The starting design is an 80-residue helical minibinder directed at a DUF3887 domain-containing protein from Prevotellaceae. Its fourth helix lies across the target's strands, and its first helix meets the target's C-terminal tail. All structures and binding outcomes here are computed, not measured.

Target: MHMLNTLAIGACVAFATMTAFSSCGDSHTAKSYAKEFMEGQMARADVDYITWSPLDSTKHLTDSALQVMRATAKKTRLVKPGTTYQAPTAKLNFISLRYAIDKDTLMATFYLDDKLTGIVGVKANPVVKP

Starting binder: SSIKERMIRYLEAILEIVKDNPKLKSKLEEIIREVKEGKYSPEKISKLLDEIKKEYEPSPYYERIAFLIFEFFENLKELQ

Structure prediction before any mutation:
């Protein structure tokens, strides 16, 4: 396993691997929903989108953990009070984003349903400063 | 800060998450030392970080670890 396996993993949109059919389109779809959610439900304007992780998935985010995530996002004003979410599925896709607003660099993880039809949750993550 | 310093910071962030796992902690500390000394093996690093990712897949830290690993390799690409 060479150094670039993580960088050349089939989650890269340019990889053309067919193991996860439509994976290039899946990543694009996930980013589009995340951007829409960022600009809408998080009311972020003039966002500098710096780095996206590859799209990944998990079966280990429980409904109770998701409810805590949604409650935390509301309490910390990461999202607007009336934010609506897509219904969760057993498998969730997730993608992370490093972004900037003015001089503040921030990081968030977006979770999507298994069919990539909407955002089921968002959380802010600690940023490792450069 | 230098690319090398950022690489080290990402590894240290991962170390903070895995510090209660003695085997992975010890292996990651060795990697950090090798990066500081400028004699690291990208293959060795990739194997360890994949091992960490697999170990923490069922963990609430999985997404954080996955992103930190991605950021580390983005910096490594710039160094090479």

On the binder's fourth helix, Glu63 rests against target Phe94, Thr109 and Tyr111, and Phe67 against target Ser53, Ser96 and Met107, while Glu71 pairs with target Arg98. Every edit is in the binder, and each mutant is built on and compared with the reference, the best design so far.

The first mutant is Ser46Arg+Glu57Asp+Phe70Leu+Phe73Val. Phe70 covers target Thr51 through Pro54, Glu57 grazes target His60, and the other two make no steady contact. This mutant is predicted to underperform the reference. It has no reliable pose, so the cause is unclear, though shrinking two phenylalanines may loosen the fourth helix.

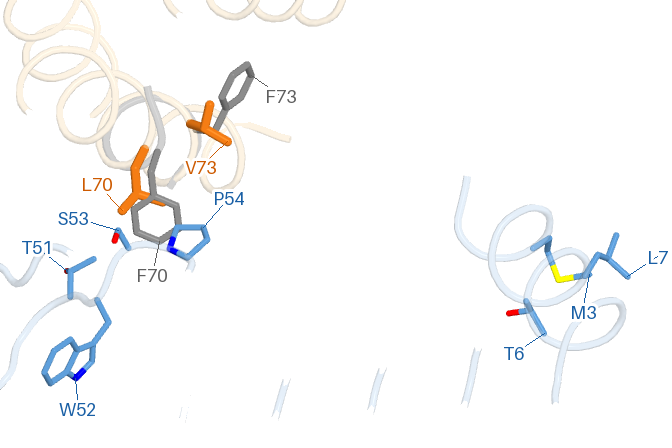
Phe70Leu and Phe73Val near target Thr51 to Pro54, with old side chains gray, new ones orange and target residues blue. Each close-up shows one of several predicted models, with close polar atoms joined by dashes; the text counts only contacts that most of the models share.

In Pro60Ile+Arg64Tyr, the proline skims target Lys123, and the arginine lies against target Pro126 and hydrogen-bonds to its backbone. Predicted affinity is far higher, and this becomes the reference. Tyr64 keeps both interactions and adds target Asn125, while the Ile60 backbone bonds to target Lys123. Binder Tyr62 loses its bond to target Asp56. A flat ring plausibly suits the tail better than flexible arginine, but either edit could be responsible.

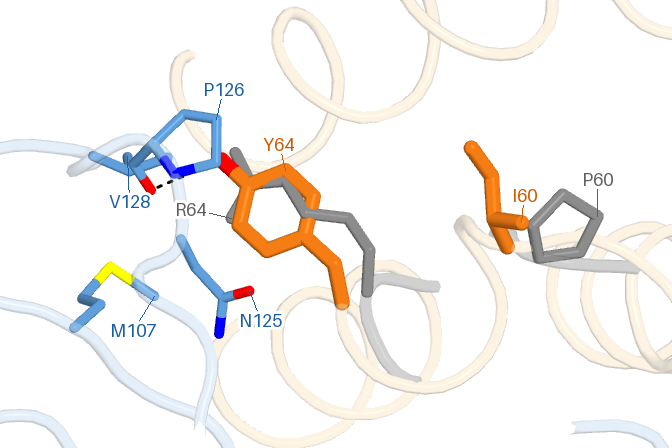
Arg64Tyr and Pro60Ile with target Met107, Asn125, Pro126 and Val128.

Arg9Lys+Tyr10Leu+Pro58Gly+Leu68Ala alters Arg9, bonded to the backbone of target Lys129 and Pro130; Tyr10, bonded to target Arg98; and Pro58, against target His60. Tyr10 and Leu68 also touch target Val128. The set appears highly unfavorable to modelled binding. The pose shifts and none of the new residues holds a contact, suggesting that smaller side chains release the tail.

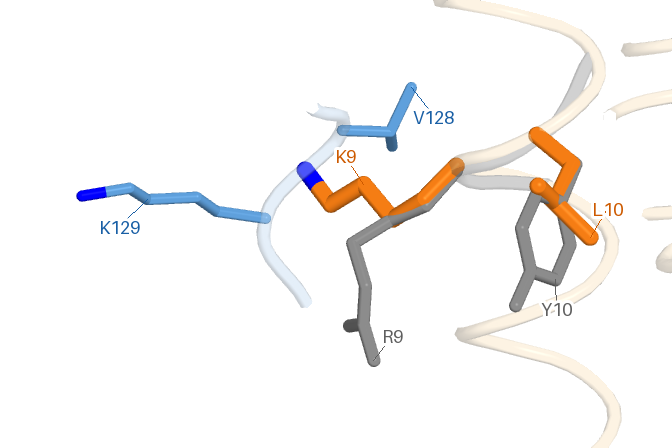
Arg9Lys and Tyr10Leu with target Val128 and Lys129.

Next is Ser1Met+Ile17Val+Tyr62Gln+Glu63Pro. Ser1 bonds to the backbone of target Pro130, Ile17 has no steady contact, and Tyr62 touches target Phe94. Glu63, on its original patch, hydrogen-bonds to target Tyr111 and pairs with target Lys123. These edits strengthen the predicted interaction and are carried forward. Gln62 and Pro63 keep the packing, Met1 only grazes the target, and several polar links vanish, including binder Lys53 to target Asp56. Proline may suit both the helix start and the aromatic patch, though it is not tested alone.

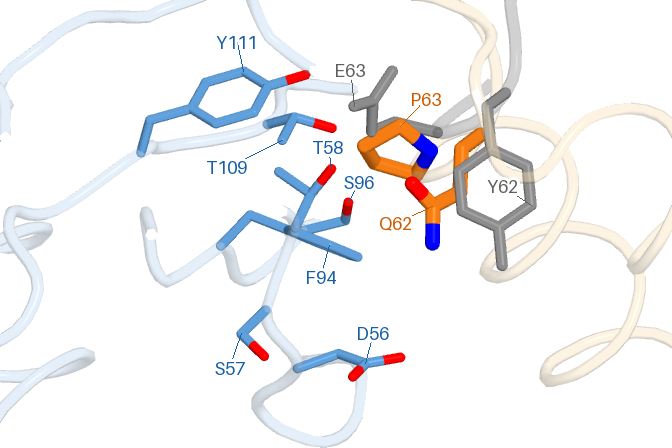
Glu63Pro and Tyr62Gln with target Phe94, Thr109 and Tyr111.

Phe70Gln+Glu71Asp replaces the ring on target Ser53 and Pro54 and the partner of target Arg98. The mutant falls below the reference in predicted binding. Asp71 keeps the salt bridge while Gln70 only brushes the surface, so lost nonpolar packing is the likelier cause.

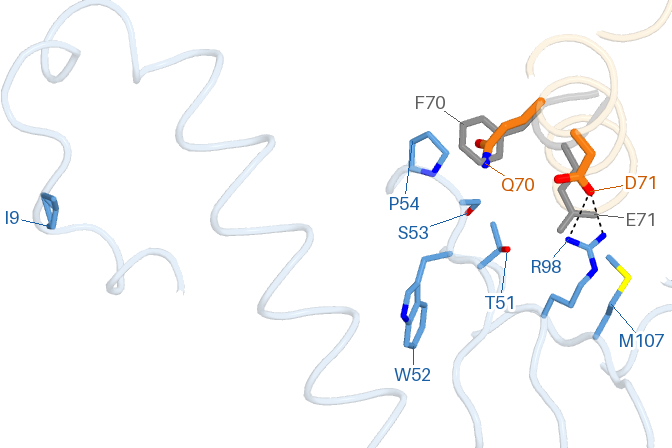
Phe70Gln and Glu71Asp with target Ser53, Pro54 and Arg98.

Arg9Asp+Phe67Ser changes the arginine bonded to the tail and the ring now nestled among target Thr51, Ser53, Ser96, Leu97, Arg98 and Met107. Computed affinity is far lower, with no dependable pose. Serine would leave that site largely empty, and aspartate cannot donate arginine's hydrogen bonds.

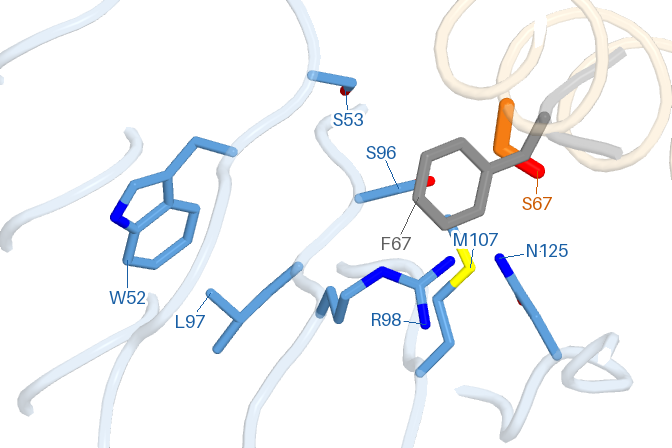
Phe67Ser with target Ser53, Ser96, Arg98 and Met107.

Tyr10Phe+Glu57Gln+Phe67Ile+Glu71Ala takes in that central ring and the residues meeting target Val128, His60 and Arg98. The combination looks strongly unfavorable in the prediction. The binder sits differently, with no steady contact from any edited position. Branched isoleucine may be a poor stand-in for a flat ring.

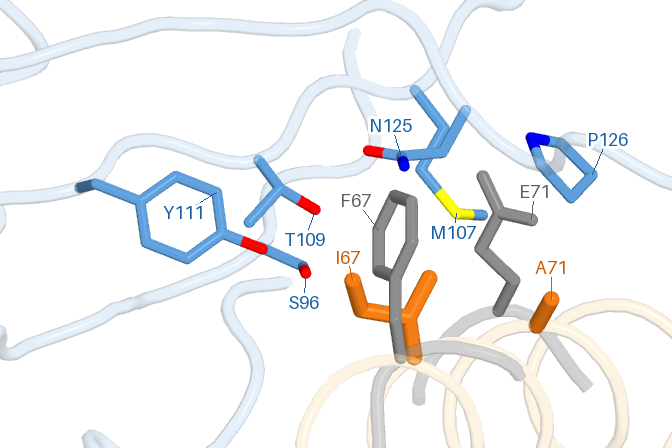
Phe67Ile and Glu71Ala with target Ser96, Met107 and Thr109.

In Ala13Ile+Glu57Leu+Tyr61Glu+Pro63Ile, Ala13 and Glu57 lightly touch target Val128 and His60, Tyr61 has no steady contact, and Pro63 sits on the Phe94 patch of the target. The edits greatly weaken the modelled interaction. No clear pose emerges; added bulk at 13 or 63 could crowd the fit.

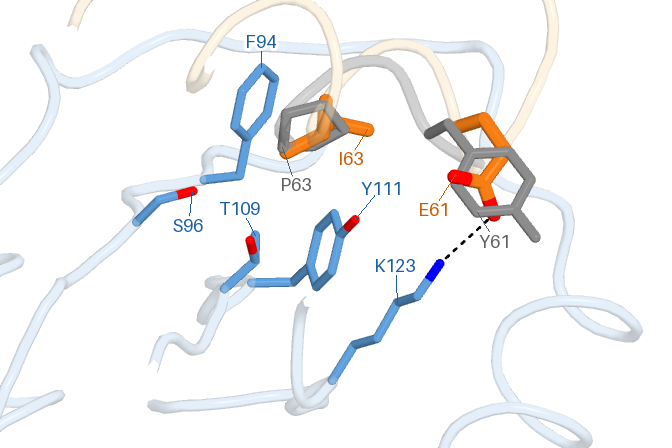
Pro63Ile and Tyr61Glu with target Phe94, Thr109 and Tyr111.

Glu71Gln removes the charge that pairs with target Arg98. This mutant roughly matches the reference in predicted binding and is not kept. Gln71 only skims target Arg98 and Met107. Binder Leu68 leaves target Val128, while binder Tyr64 and Phe67 gain target Met107 and Trp52, respectively. The salt bridge seems dispensable, perhaps because this repacking compensates.

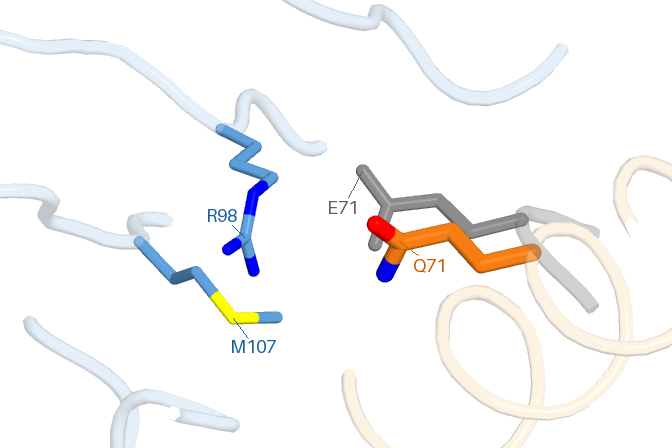
Glu71Gln with target Arg98 and Met107.

Ala13Phe+Pro58Leu+Pro63Phe+Phe67Asn changes the residues by target Val128, His60, Phe94 and Met107, in that order. Expected affinity is much lower, and placement is uncertain. New rings may crowd small sites while asparagine underfills a large one.

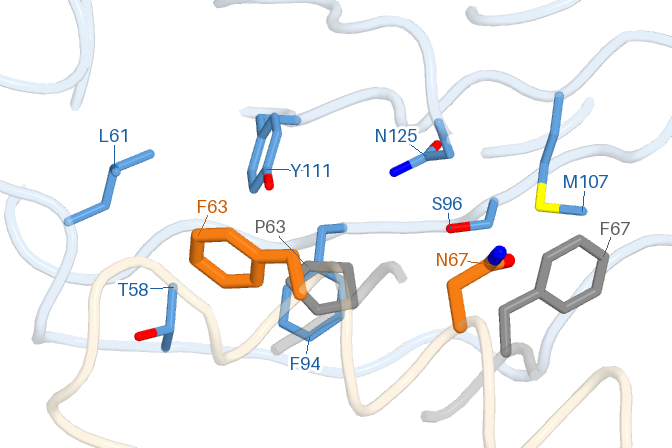
Phe67Asn and Pro63Phe with target Phe94, Ser96, Met107 and Tyr111.

Pro63Leu+Tyr64Gln replaces neighbors that rest on the target's Phe94 patch and on its Asn125 and Pro126. The pair is predicted to be very unfavorable. Without a trustworthy pose, I can only infer that proline's rigidity, tyrosine's broad face, or both are missed.

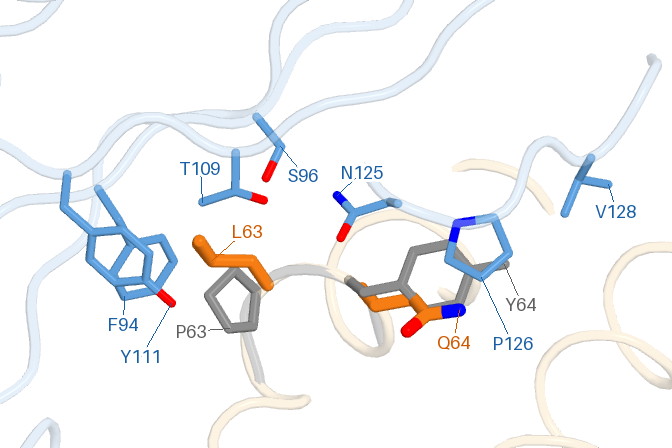
Pro63Leu and Tyr64Gln with target Phe94, Tyr111, Asn125 and Pro126.

Arg9Gln+Phe67Asn revisits the tail-binding arginine and the central ring. It sharply weakens the computed interaction, leaving no settled pose. A small polar residue at 67 is again a plausible cause, although Arg9 changes too.

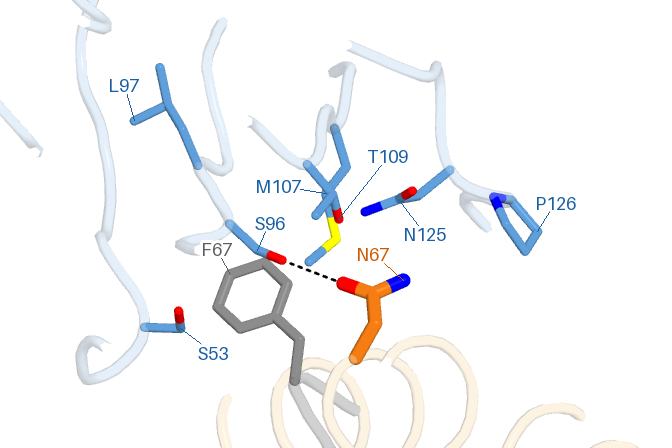
Phe67Asn with target Ser53, Ser96, Leu97 and Met107.

In Tyr61Lys+Gln62Glu+Pro63Phe+Glu71Asp, Tyr61 has no steady contact, Gln62 and Pro63 touch target Phe94, and Glu71 pairs with target Arg98. The mutant badly underperforms the reference in the prediction and cannot be placed reliably. Asp71 has held a pose before, which points toward the edits at 61 to 63.

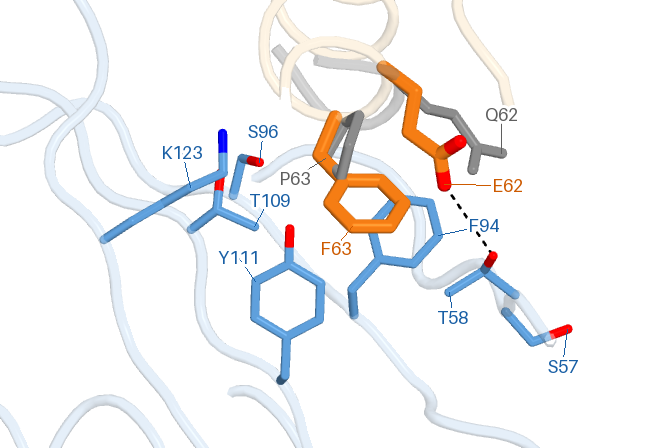
Pro63Phe and Gln62Glu with target Thr58, Phe94 and Tyr111.

Phe70Met alone swaps the ring lying on target Ser53 and Pro54. Predicted affinity is higher, and this is the new reference. Met70 touches only target Ser53, so the contacts do not explain the gain. A flexible nonpolar chain may settle more easily against this strand edge.

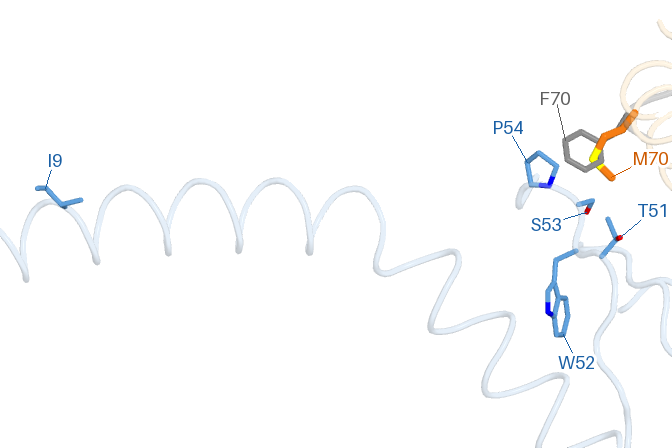
Phe70Met with target Thr51, Trp52, Ser53 and Pro54.

Arg6Glu+Gln62Ile+Tyr64Val+Leu68Val alters the residues against target Pro130, Phe94, Pro126 and Val128, respectively. It appears very unfavorable to modelled binding, with no credible pose. The tail probably loses support, and three β-branched residues may also destabilize the helix.

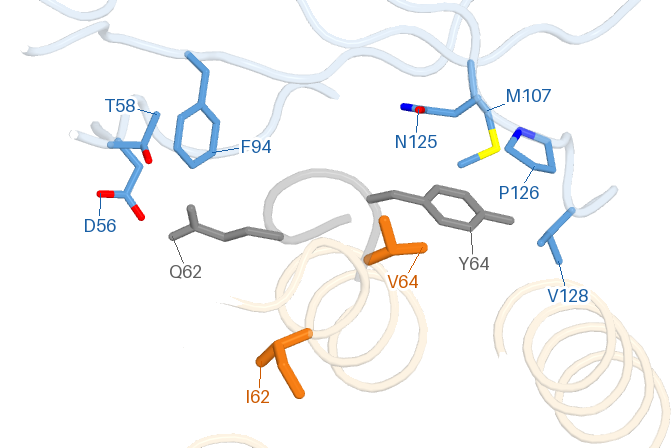
Gln62Ile and Tyr64Val with target Phe94, Asn125, Pro126 and Val128.

In Arg9Lys+Ile60Asn+Gln62Arg+Glu71Lys, Arg9 now only brushes the tail, Ile60 leans on target Lys123, Gln62 on target Phe94, and Glu71 pairs with target Arg98. The predicted interaction is much weaker, and the pose is unresolved. Added positive charge near the target's Arg98 and Lys123 may be repulsive.

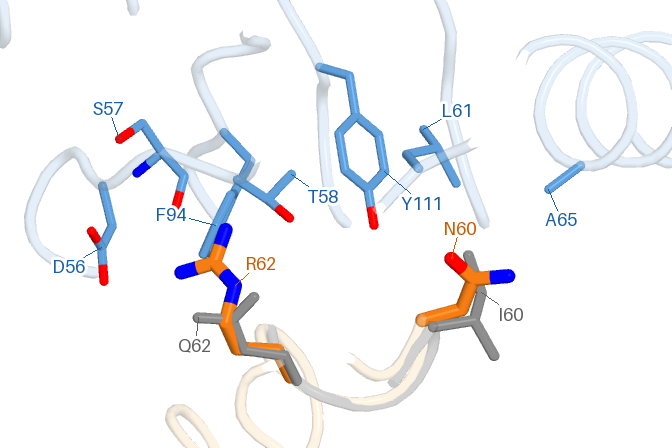
Ile60Asn and Gln62Arg with target Asp56, Thr58, Phe94 and Tyr111.

Gly38Asp+Met70Phe changes a loop glycine with no steady contact and the methionine on target Ser53. The mutant trails the reference in computed binding. Phe70 reaches target Thr51, Ser53 and Pro54, yet wider contact brings no benefit. This agrees with the earlier preference for methionine, though Asp38 may contribute.

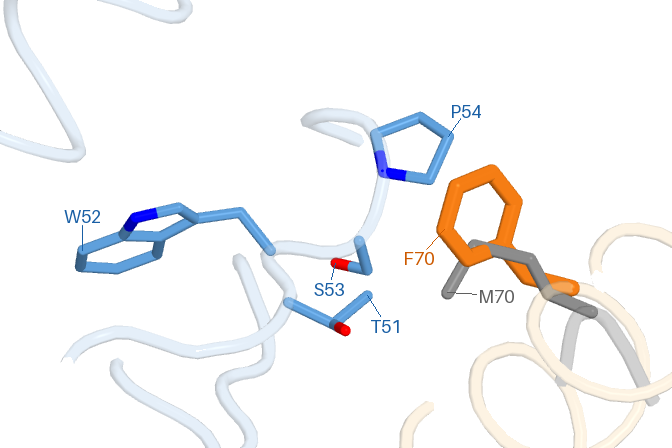
Met70Phe with target Thr51, Trp52, Ser53 and Pro54.

Ala13Lys+Pro58Val+Phe67Leu+Glu71Ser replaces the residues by target Val128, His60, Met107 and Arg98. Predicted affinity is far lower, with no firm pose. Even nonpolar leucine may not fill the ring's site, but the other edits cloud that reading.

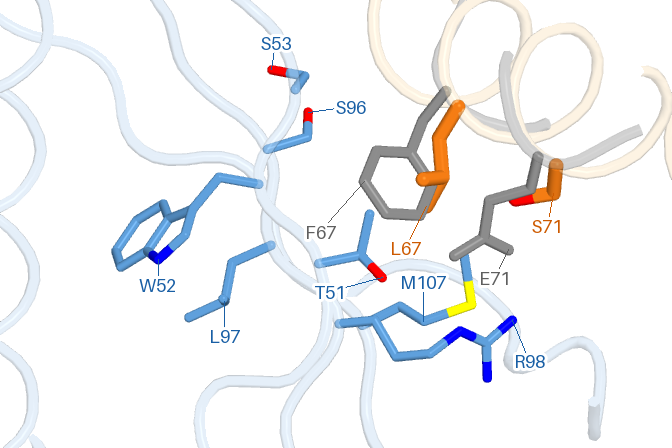
Phe67Leu and Glu71Ser with target Ser53, Ser96, Arg98 and Met107.

Leu79Tyr edits a residue near the binder's end that makes no steady target contact. It seems inconsequential for predicted binding and is not kept. The tyrosine also stays clear of the target, which likely explains the tie.

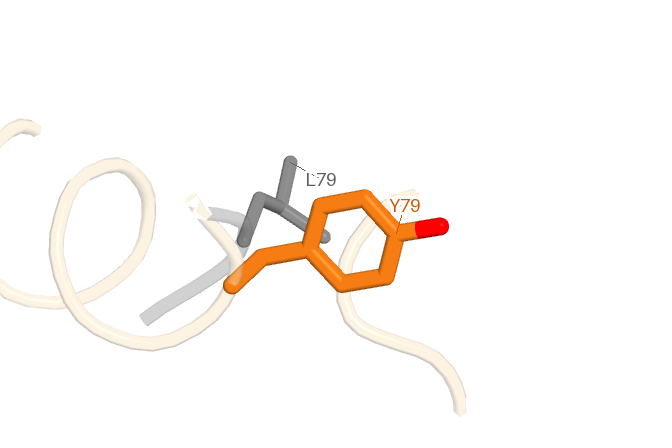
Leu79Tyr, with no target residue near enough to draw.

The best design carries Ser1Met+Ile17Val+Pro60Ile+Tyr62Gln+Glu63Pro+Arg64Tyr+Phe70Met. It has a confidently modelled interface and is predicted to bind far better than the start.

Final binder: MSIKERMIRYLEAILEVVKDNPKLKSKLEEIIREVKEGKYSPEKISKLLDEIKKEYEPSIYQPYIAFLIMEFFENLKELQ

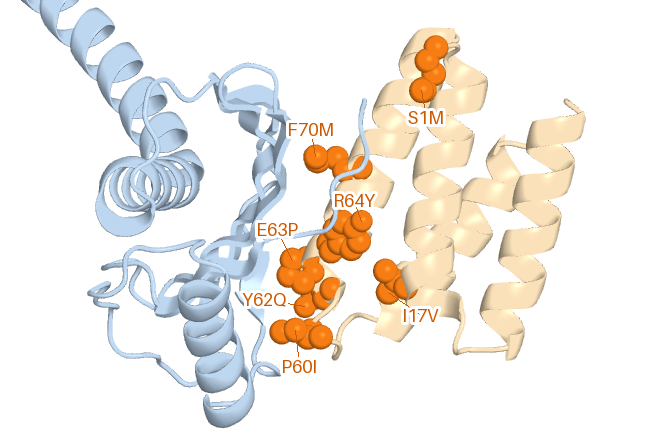
The final complex, with the target pale blue, the binder pale orange and side chains that differ from the start as orange spheres.

Against this target, the predictions favor a fourth helix with well-fitted, mostly nonpolar contacts. At binder position 67 they favor phenylalanine, in the site around target Ser96 and Met107. Every mutant replacing it does far worse, though always with other edits. They also favor compact proline at 63 on target Phe94 and Thr109, tyrosine at 64 on target Asn125 and Pro126, and flexible methionine at 70 on target Ser53. Only that last preference is isolated by a single edit.

Around this core, binder Arg6, Tyr10 and Leu68 hold the target's tail, and binder Pro58, Ile60 and Gln62 meet target His60, Lys123 and Phe94. Position 71 accepts glutamate or neutral glutamine. With the caution that grouped edits demand, the predictions argue against smaller or polar replacements for Phe67, bulky residues at 13 or 63, trimming the side chains along the tail, and positive charge facing target Arg98.